# Mutational analysis of a minibinder against a *Pseudocercospora* RNase III domain-containing protein

The target was an RNase III domain-containing protein from *Pseudocercospora*.

Target sequence: MASRLENAKTFIEHLTGHKFTNSNLLIEALDTTGQRARESNRRLALLGDKLMVHIIADGWYASNAPLVRGQTLLERICGNDNLATVGFNIGLDAHVVVHPGQRGAVSRKTMATTVEAVVGAIYVDSGKDIETVKDAMVCIGLNPSGV

Starting binder sequence: MITPEQYAKARERGAALAEFPAVPEEVREMLRRLLSSGELDALTPQEAYDRMFSEIGAAYERVRRAQQ

Predicted structure:
């Protein structure tokens, strides 16, 4: 039986095409317990959040669309509700590490944070390659162009 | 808007998921049927992209409900 980490790595590789070279980044991204890192996955999530905002804003600016369109896109695509829906729609919850005593489904807030953290992890592991992040967003059900 | 090239990439990844044994069988079966049916080919790239992820999500939800 493959380990939980190996299942998660292979899942992300099949889903996004990105092959992790530093498994510790994926371990960090999927850990919501705080047992491996004091902030759990939230540092990677902060990075991933700002990367997605940057990518969407960049596409919006280049499109010459009105300001209100840019504001709406950022709210719709990068908001916690959409990120949670995206994460559940791809079955990411099966790979999220929760505290051993936790019961029930992964919360929507936790899922949204984990999607952001996975995006951040791919960015770091790829050598800070924005195009790899854009491809990953497309492959998980996020629209990186936004417009 | 999802471009044809972006959709093709996402569709390729969906096909890869259909082959991955750790993905629940119901999800894999749905993907194989959806991707082979021609239904997505009749849609715009944006419509096909949205339809594919909606179907994946629905299949995962059915699996979760069955596990309760």

All structures and binding outcomes described here were computed, and none was measured experimentally.

## Trial 1

Binder alanine 10 was mutated to glycine and phenylalanine 53 to glutamine. Ala10 had only grazed target Val138 and Cys139, whereas Phe53, in the third helix, lay against target Ile90, Cys139, Ile140 and Gly141. The variant underperformed the starting design, the initial baseline, in silico. Gln53 hydrogen-bonded to the Cys139 backbone but lost the ring's packing, and Gly10 made no stable contact. A polar side chain may suit this nonpolar patch poorly, although glycine could also have loosened the first helix.

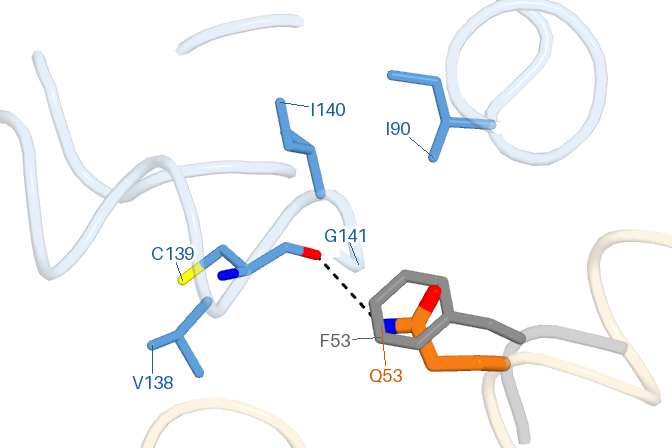
Phenylalanine 53 to glutamine near target Ile90 and Val138 to Gly141, with the old side chain gray, the new one orange and target residues blue. Throughout, dashed lines are the polar contacts of just the one model drawn; the discussion ignores those that don't recur across predictions.

## Trial 2

Binder glycine 57, which shared a backbone-to-backbone hydrogen bond with target Asn89, became glutamate. This was predicted to weaken binding greatly. Glu57 rested against Asn89 without that bond, and binder Phe53 lost contact with target Ile90. The added side chain probably kept the third helix from approaching closely.

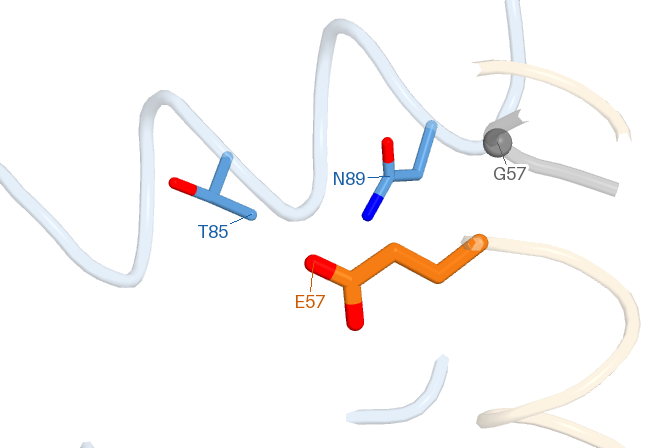
Glycine 57 to glutamate, with target Thr85 and Asn89.

## Trial 3

The binder's isoleucine 2 was changed to valine and lysine 9 to histidine. Ile2 had touched target Asn143, while Lys9 contacted target Cys139 and formed a salt bridge with Asp135. The variant was far inferior by the score, and it could not be placed reliably on the target. Histidine, shorter and mostly uncharged, would be unlikely to maintain the salt bridge, but the two mutations were not separated.

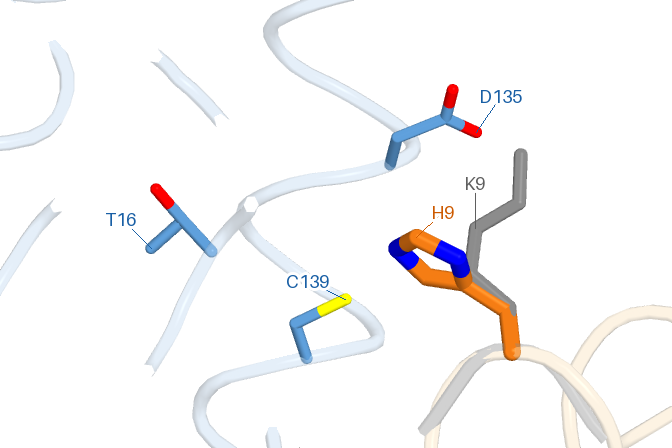
Lysine 9 to histidine, overlaid on the earlier pose, with target Thr16, Asp135 and Cys139.

## Trial 4

Binder phenylalanine 53, which covered target Ile90 and Cys139 to Gly141, was mutated on its own to alanine. The change was predicted to be strongly deleterious. The binder adopted a different pose, in which Ala53 touched target Val138. The ring therefore appeared to anchor the original orientation by filling space that a methyl group could not.

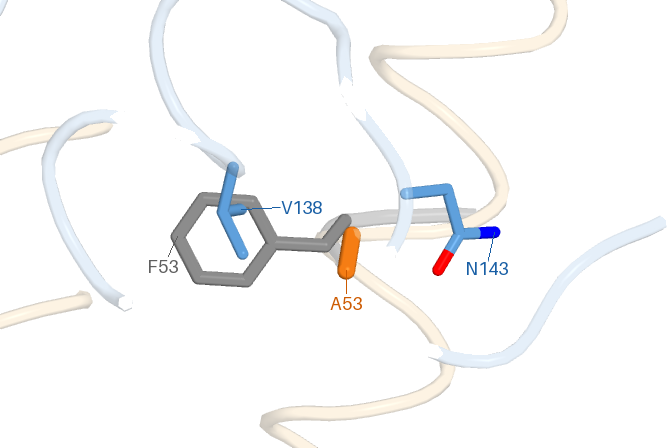
Phenylalanine 53 to alanine, with the old binder overlaid on the new pose near target Val138 and Asn143.

## Trial 5

Alanine 22, a binder loop residue with no consistent target contact, was replaced by valine. The variant outperformed the baseline in silico and took its place. Val22 reached target Asn7, suggesting that the branched side chain supplied a little extra packing against the target's N-terminal helix in this version of the loop.

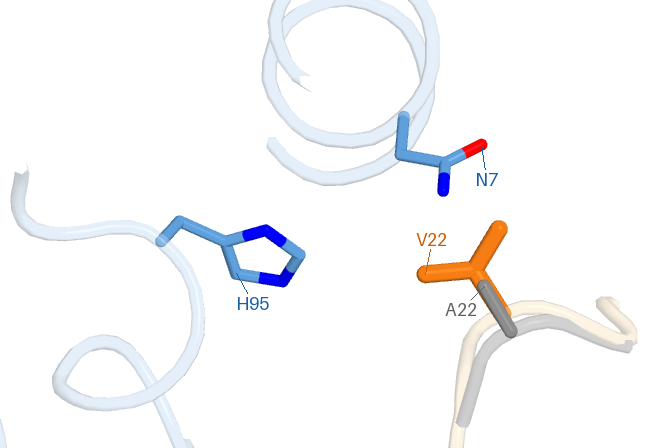
Alanine 22 to valine, with target Asn7 and His95.

## Trial 6

Binder arginine 13 was mutated to histidine and valine 22 to asparagine. Arg13 had hydrogen-bonded to the backbone of target His14 and lain along Leu15, Thr16, Gly17 and Cys139; Val22 had touched target Asn7. The pair underperformed by a wide margin in silico. His13 kept the hydrogen bond but no longer reached Thr16 or Gly17, while Asn22 exchanged packing for a hydrogen bond to Asn7. Reduced packing at either position could have been responsible.

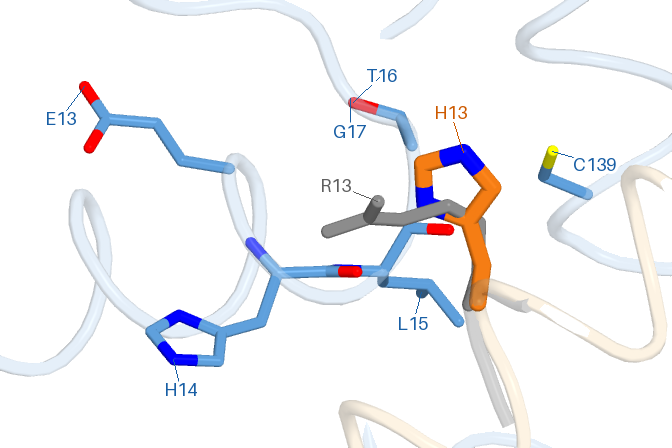
Arginine 13 to histidine, with target Glu13 to Gly17 and Cys139.

## Trial 7

This trial changed binder methionine 1 to aspartate and tyrosine 49 to phenylalanine. Met1 had merely brushed the target's C-terminal tail. Tyr49 had packed against target Val138 and Gly141 and hydrogen-bonded to the backbone at Val138 and Leu142. The combination was predicted to be neutral and was not retained. Phe49 preserved the packing without the hydrogen bonds, and the Asp1 backbone bonded to target Ser145 and Val147. The hydroxyl seemed dispensable, unless those terminal bonds offset its loss.

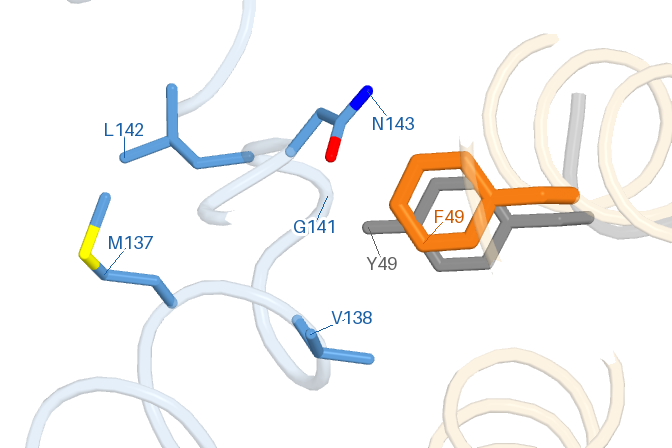
Tyrosine 49 to phenylalanine, with target Met137, Val138 and Gly141 to Asn143.

## Trial 8

Binder tyrosine 49, with its contacts to target Val138, Gly141 and Leu142, was next mutated to tryptophan. The variant was comparable to the baseline by the score. Trp49 hydrogen-bonded to the Val138 backbone and lay against Gly141, Leu142 and Asn143. This surface apparently accommodated different aromatic rings without rewarding extra size.

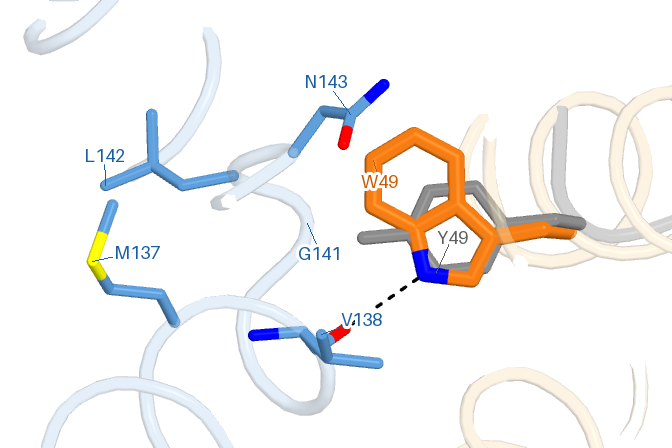
Tyrosine 49 to tryptophan, with target Met137, Val138 and Gly141 to Asn143.

## Trial 9

Glutamine 6, in the binder's first helix, rested against target Val138 and was changed to glutamate. Predicted binding was essentially unaltered. Glu6 made the same contact, which probably depended on the similar shape of the two side chains and little on charge.

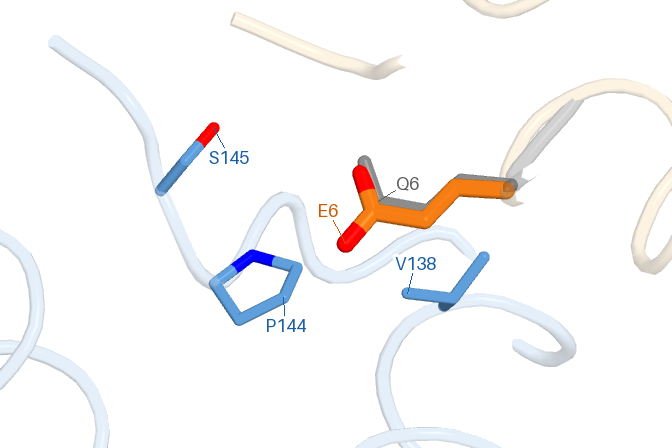
Glutamine 6 to glutamate, with target Val138, Pro144 and Ser145.

## Trial 10

Binder phenylalanine 20 was mutated to serine and isoleucine 56 to methionine. Phe20 had lain against target Thr10, Phe11 and His14, while Ile56 only skimmed target Asn89 and Ile90. The variant was superior by the score and became the baseline.

Ser20 touched and hydrogen-bonded to His14, and Met56 packed against Ile90. Binder Ala16, Val22 and Arg13 gained contacts with target His14, Thr10 and the Glu13 backbone, respectively, although binder Val23 left target Phe11. Removing the ring may have let the loop settle closer, and flexible methionine may have reached Ile90 more easily, but neither mutation was tested alone.

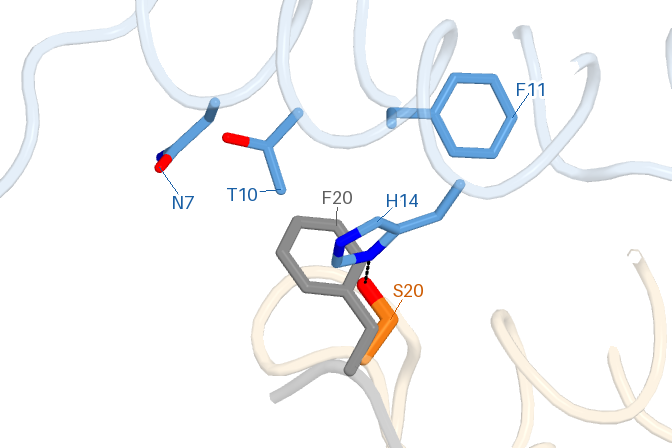
Phenylalanine 20 to serine, with target Asn7, Thr10, Phe11 and His14.

## Trial 11

Binder arginine 13 became lysine and valine 22 became arginine. Arg13 had hydrogen-bonded to the backbone of target Glu13 and His14 besides packing nearby, and Val22 had touched target Asn7, Thr10 and Phe11. The mutations were predicted to weaken binding. Lys13 lost both hydrogen bonds and the contact with target Gly17; Arg22 bonded to Asn7 but lost Phe11. Positive charge alone may not substitute for arginine's broad guanidinium group, though position 22 could also have contributed.

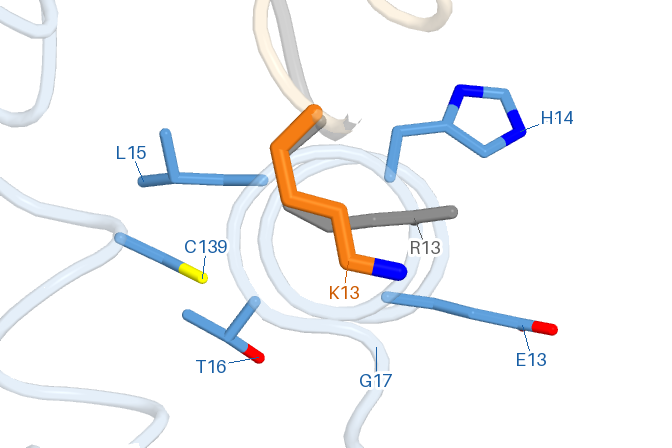
Arginine 13 to lysine, with target Glu13 to Gly17 and Cys139.

## Trial 12

Binder serine 20, hydrogen-bonded to target His14, was mutated to lysine, and phenylalanine 53, seated on the target's Ile90 patch, to leucine. The result was far inferior by the score, with no dependable binding arrangement. Lysine may have crowded the loop while leucine underfilled the patch, but there were no contacts to confirm either explanation.

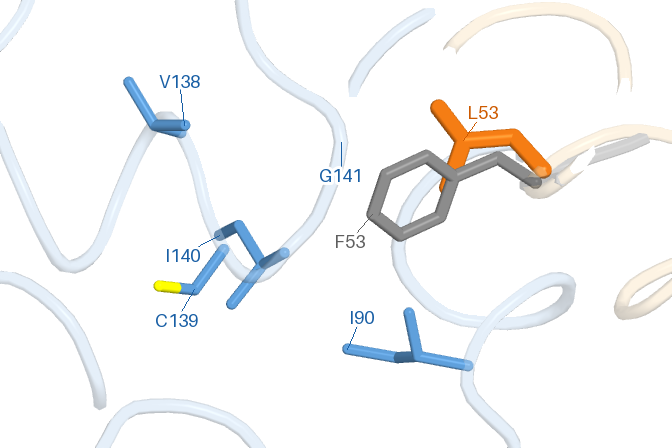
Phenylalanine 53 to leucine, overlaid on the earlier pose, with target Ile90 and Val138 to Gly141.

## Trial 13

Binder serine 20, the partner of target His14, was changed singly to asparagine. This mutation was predicted to be highly deleterious. Asn20 had no persistent target contact, and the interactions of binder Arg13 with target Glu13 and binder Val22 with target Thr10 disappeared. Polarity alone was evidently insufficient. Since phenylalanine had been accommodated earlier, the specific geometry of serine's hydrogen bond was a likelier explanation than size alone.

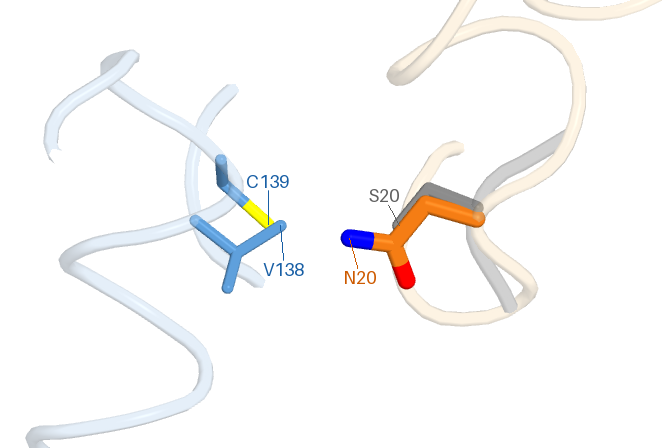
Serine 20 to asparagine, with the old binder overlaid on the new pose near target Val138 and Cys139.

## Trial 14

Binder valine 22, which touched target Asn7, Thr10 and Phe11, was returned to alanine. The variant performed about as well as the baseline in silico, and valine was kept. Ala22 lost Asn7 but retained Thr10 and Phe11. Valine's earlier advantage therefore seemed to depend on context, since in the baseline containing Ser20 and Met56 even alanine reached the target.

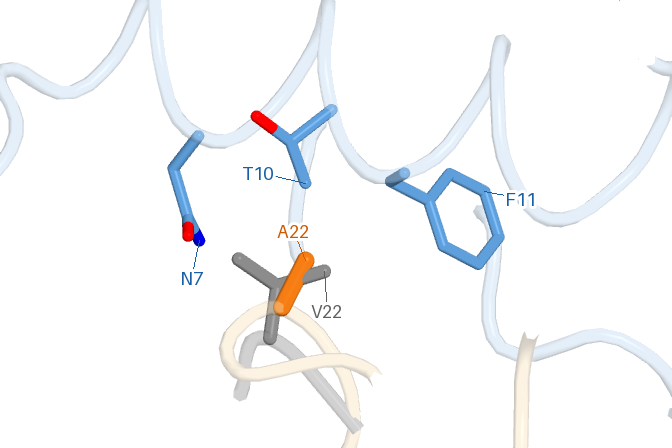
Valine 22 to alanine, with target Asn7, Thr10 and Phe11.

## Trial 15

Binder methionine 1 was mutated to histidine and phenylalanine 53 to tyrosine. Met1 had shared a backbone hydrogen bond with target Val147, and Phe53 had covered target Ile90 and Cys139 to Gly141. Together the mutations were predicted to be neutral. His1 added a backbone bond to target Ser145, while Tyr53 kept the ring's packing and bonded to the target backbone at Val138 and Cys139. Preserving that packing probably mattered more than adding hydrogen bonds.

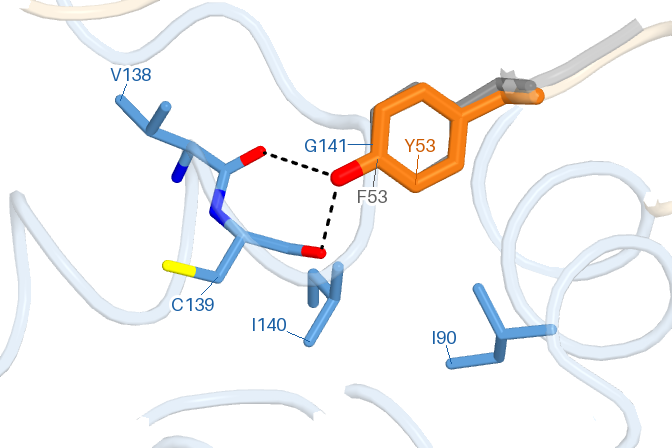
Phenylalanine 53 to tyrosine, with target Ile90 and Val138 to Gly141.

## Trial 16

Binder methionine 1, linked through its backbone to target Val147, was shortened to alanine. By the score, the variant was level with the baseline. Ala1 made the same hydrogen bond, as expected for an interaction that requires no particular side chain.

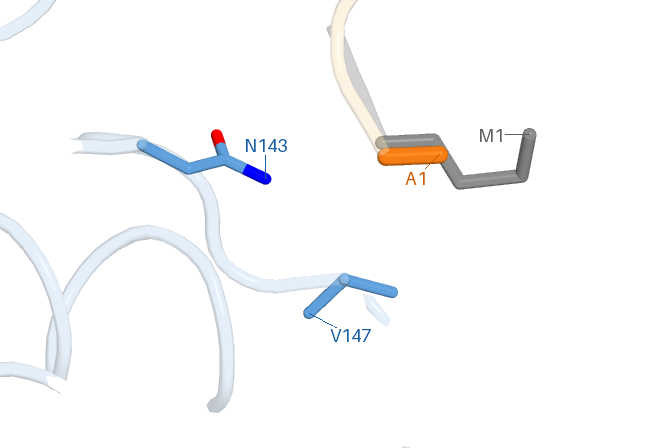
Methionine 1 to alanine, with target Asn143 and Val147.

## Trial 17

Binder isoleucine 2, which touched target Asn143, became asparagine, and phenylalanine 53, on the target's Ile90 patch, became leucine. The variant underperformed in silico. Asn2 hydrogen-bonded to Asn143 and, through its backbone, to target Ser145, but Leu53 only grazed the patch and binder Lys9 stopped packing against target Asp135. Leucine plausibly lacked the ring's broad, flat surface, although the rearranged N-terminus may have shared the cost.

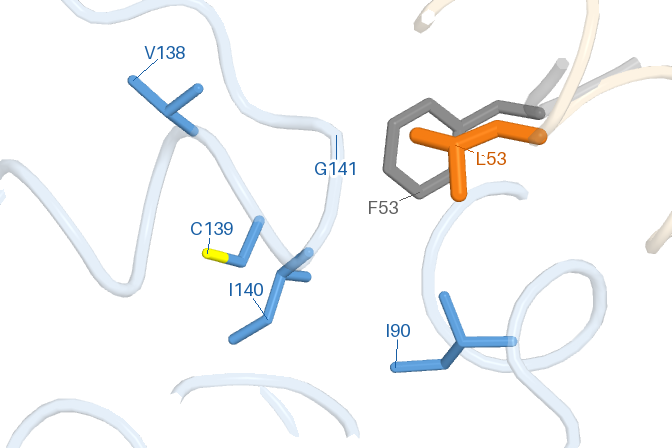
Phenylalanine 53 to leucine, with target Ile90 and Val138 to Gly141.

## Trial 18

Binder phenylalanine 53, in contact with target Ile90 and Cys139 to Gly141, was mutated to tyrosine alone. This was predicted to leave binding about the same. Tyr53 again retained the packing and bonded to the target backbone at Val138 and Cys139. Binder Gly57 gained a backbone bond to target Asn89, while binder Met1 lost its bond to target Val147. The hydroxyl's new bonds may only have repaid the cost of removing it from water.

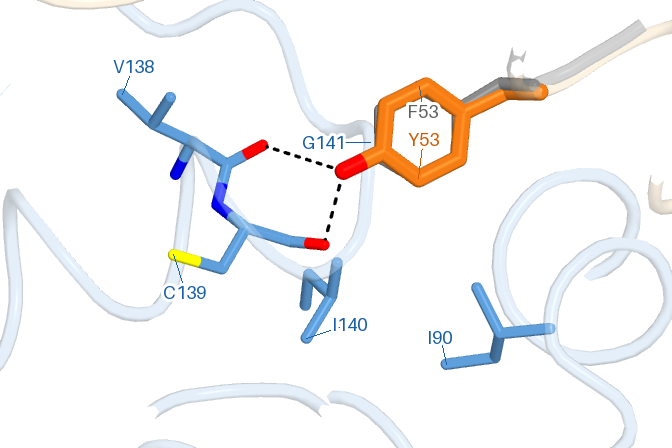
Phenylalanine 53 to tyrosine, with target Ile90 and Val138 to Gly141.

## Trial 19

Binder alanine 16, which touched target His14, was enlarged to tyrosine. The variant matched the baseline in silico. Tyr16 still contacted only His14, and binder Arg13 lost its contact with target Gly17. There appeared to be room for a ring but little additional surface for it to cover.

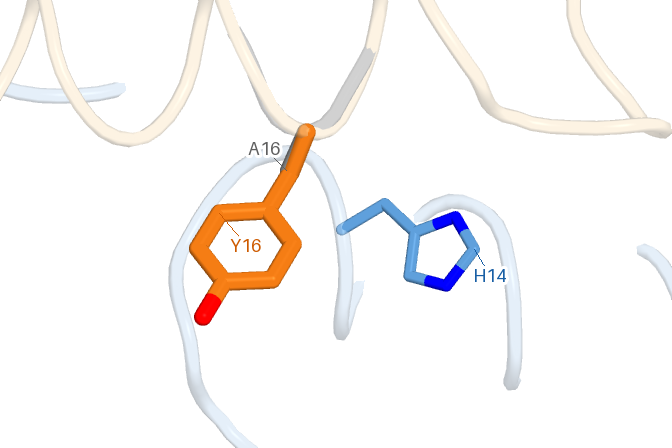
Alanine 16 to tyrosine, with target His14.

## The best design and the target's preferences

The best design emerged from trial 10 and carried three mutations: alanine 22 to valine, phenylalanine 20 to serine and isoleucine 56 to methionine. It was far superior to the starting design by the score, and its interface was predicted with confidence.

Final binder sequence: MITPEQYAKARERGAALAESPVVPEEVREMLRRLLSSGELDALTPQEAYDRMFSEMGAAYERVRRAQQ

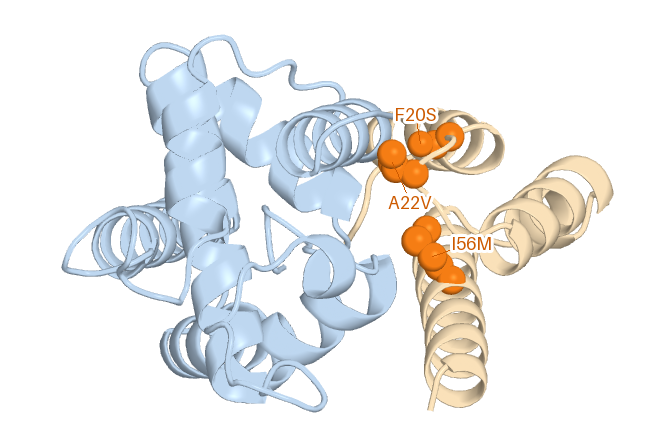
The final complex, with the target pale blue, the binder pale orange and side chains that differ from the start as orange spheres.

The predictions favored an aromatic ring, phenylalanine or tyrosine, at binder position 53 to cover target Ile90 and Cys139 to Gly141. Beside it, they favored glycine over glutamate at position 57, facing target Asn89. Binder Tyr60 and Arg64 extended this modelled surface to target Gly91, Phe88 and Asp93, the last through a salt bridge, but were never varied.

Along the target's N-terminal helix, the predictions favored binder Ser20 bonded to His14, introduced together with Met56 against target Ile90, and a small nonpolar residue at binder position 22. They also supported keeping binder Arg13 against the target backbone and Lys9 paired with target Asp135, although both were replaced only in double mutants. Binder positions 1, 6 and 16 tolerated the substitutions tried, and position 49 accepted each aromatic residue tested.

On this computed evidence, a binder should avoid non-aromatic residues at position 53, glutamate at 57 and asparagine at 20, and should not give up close packing merely to add a hydrogen bond.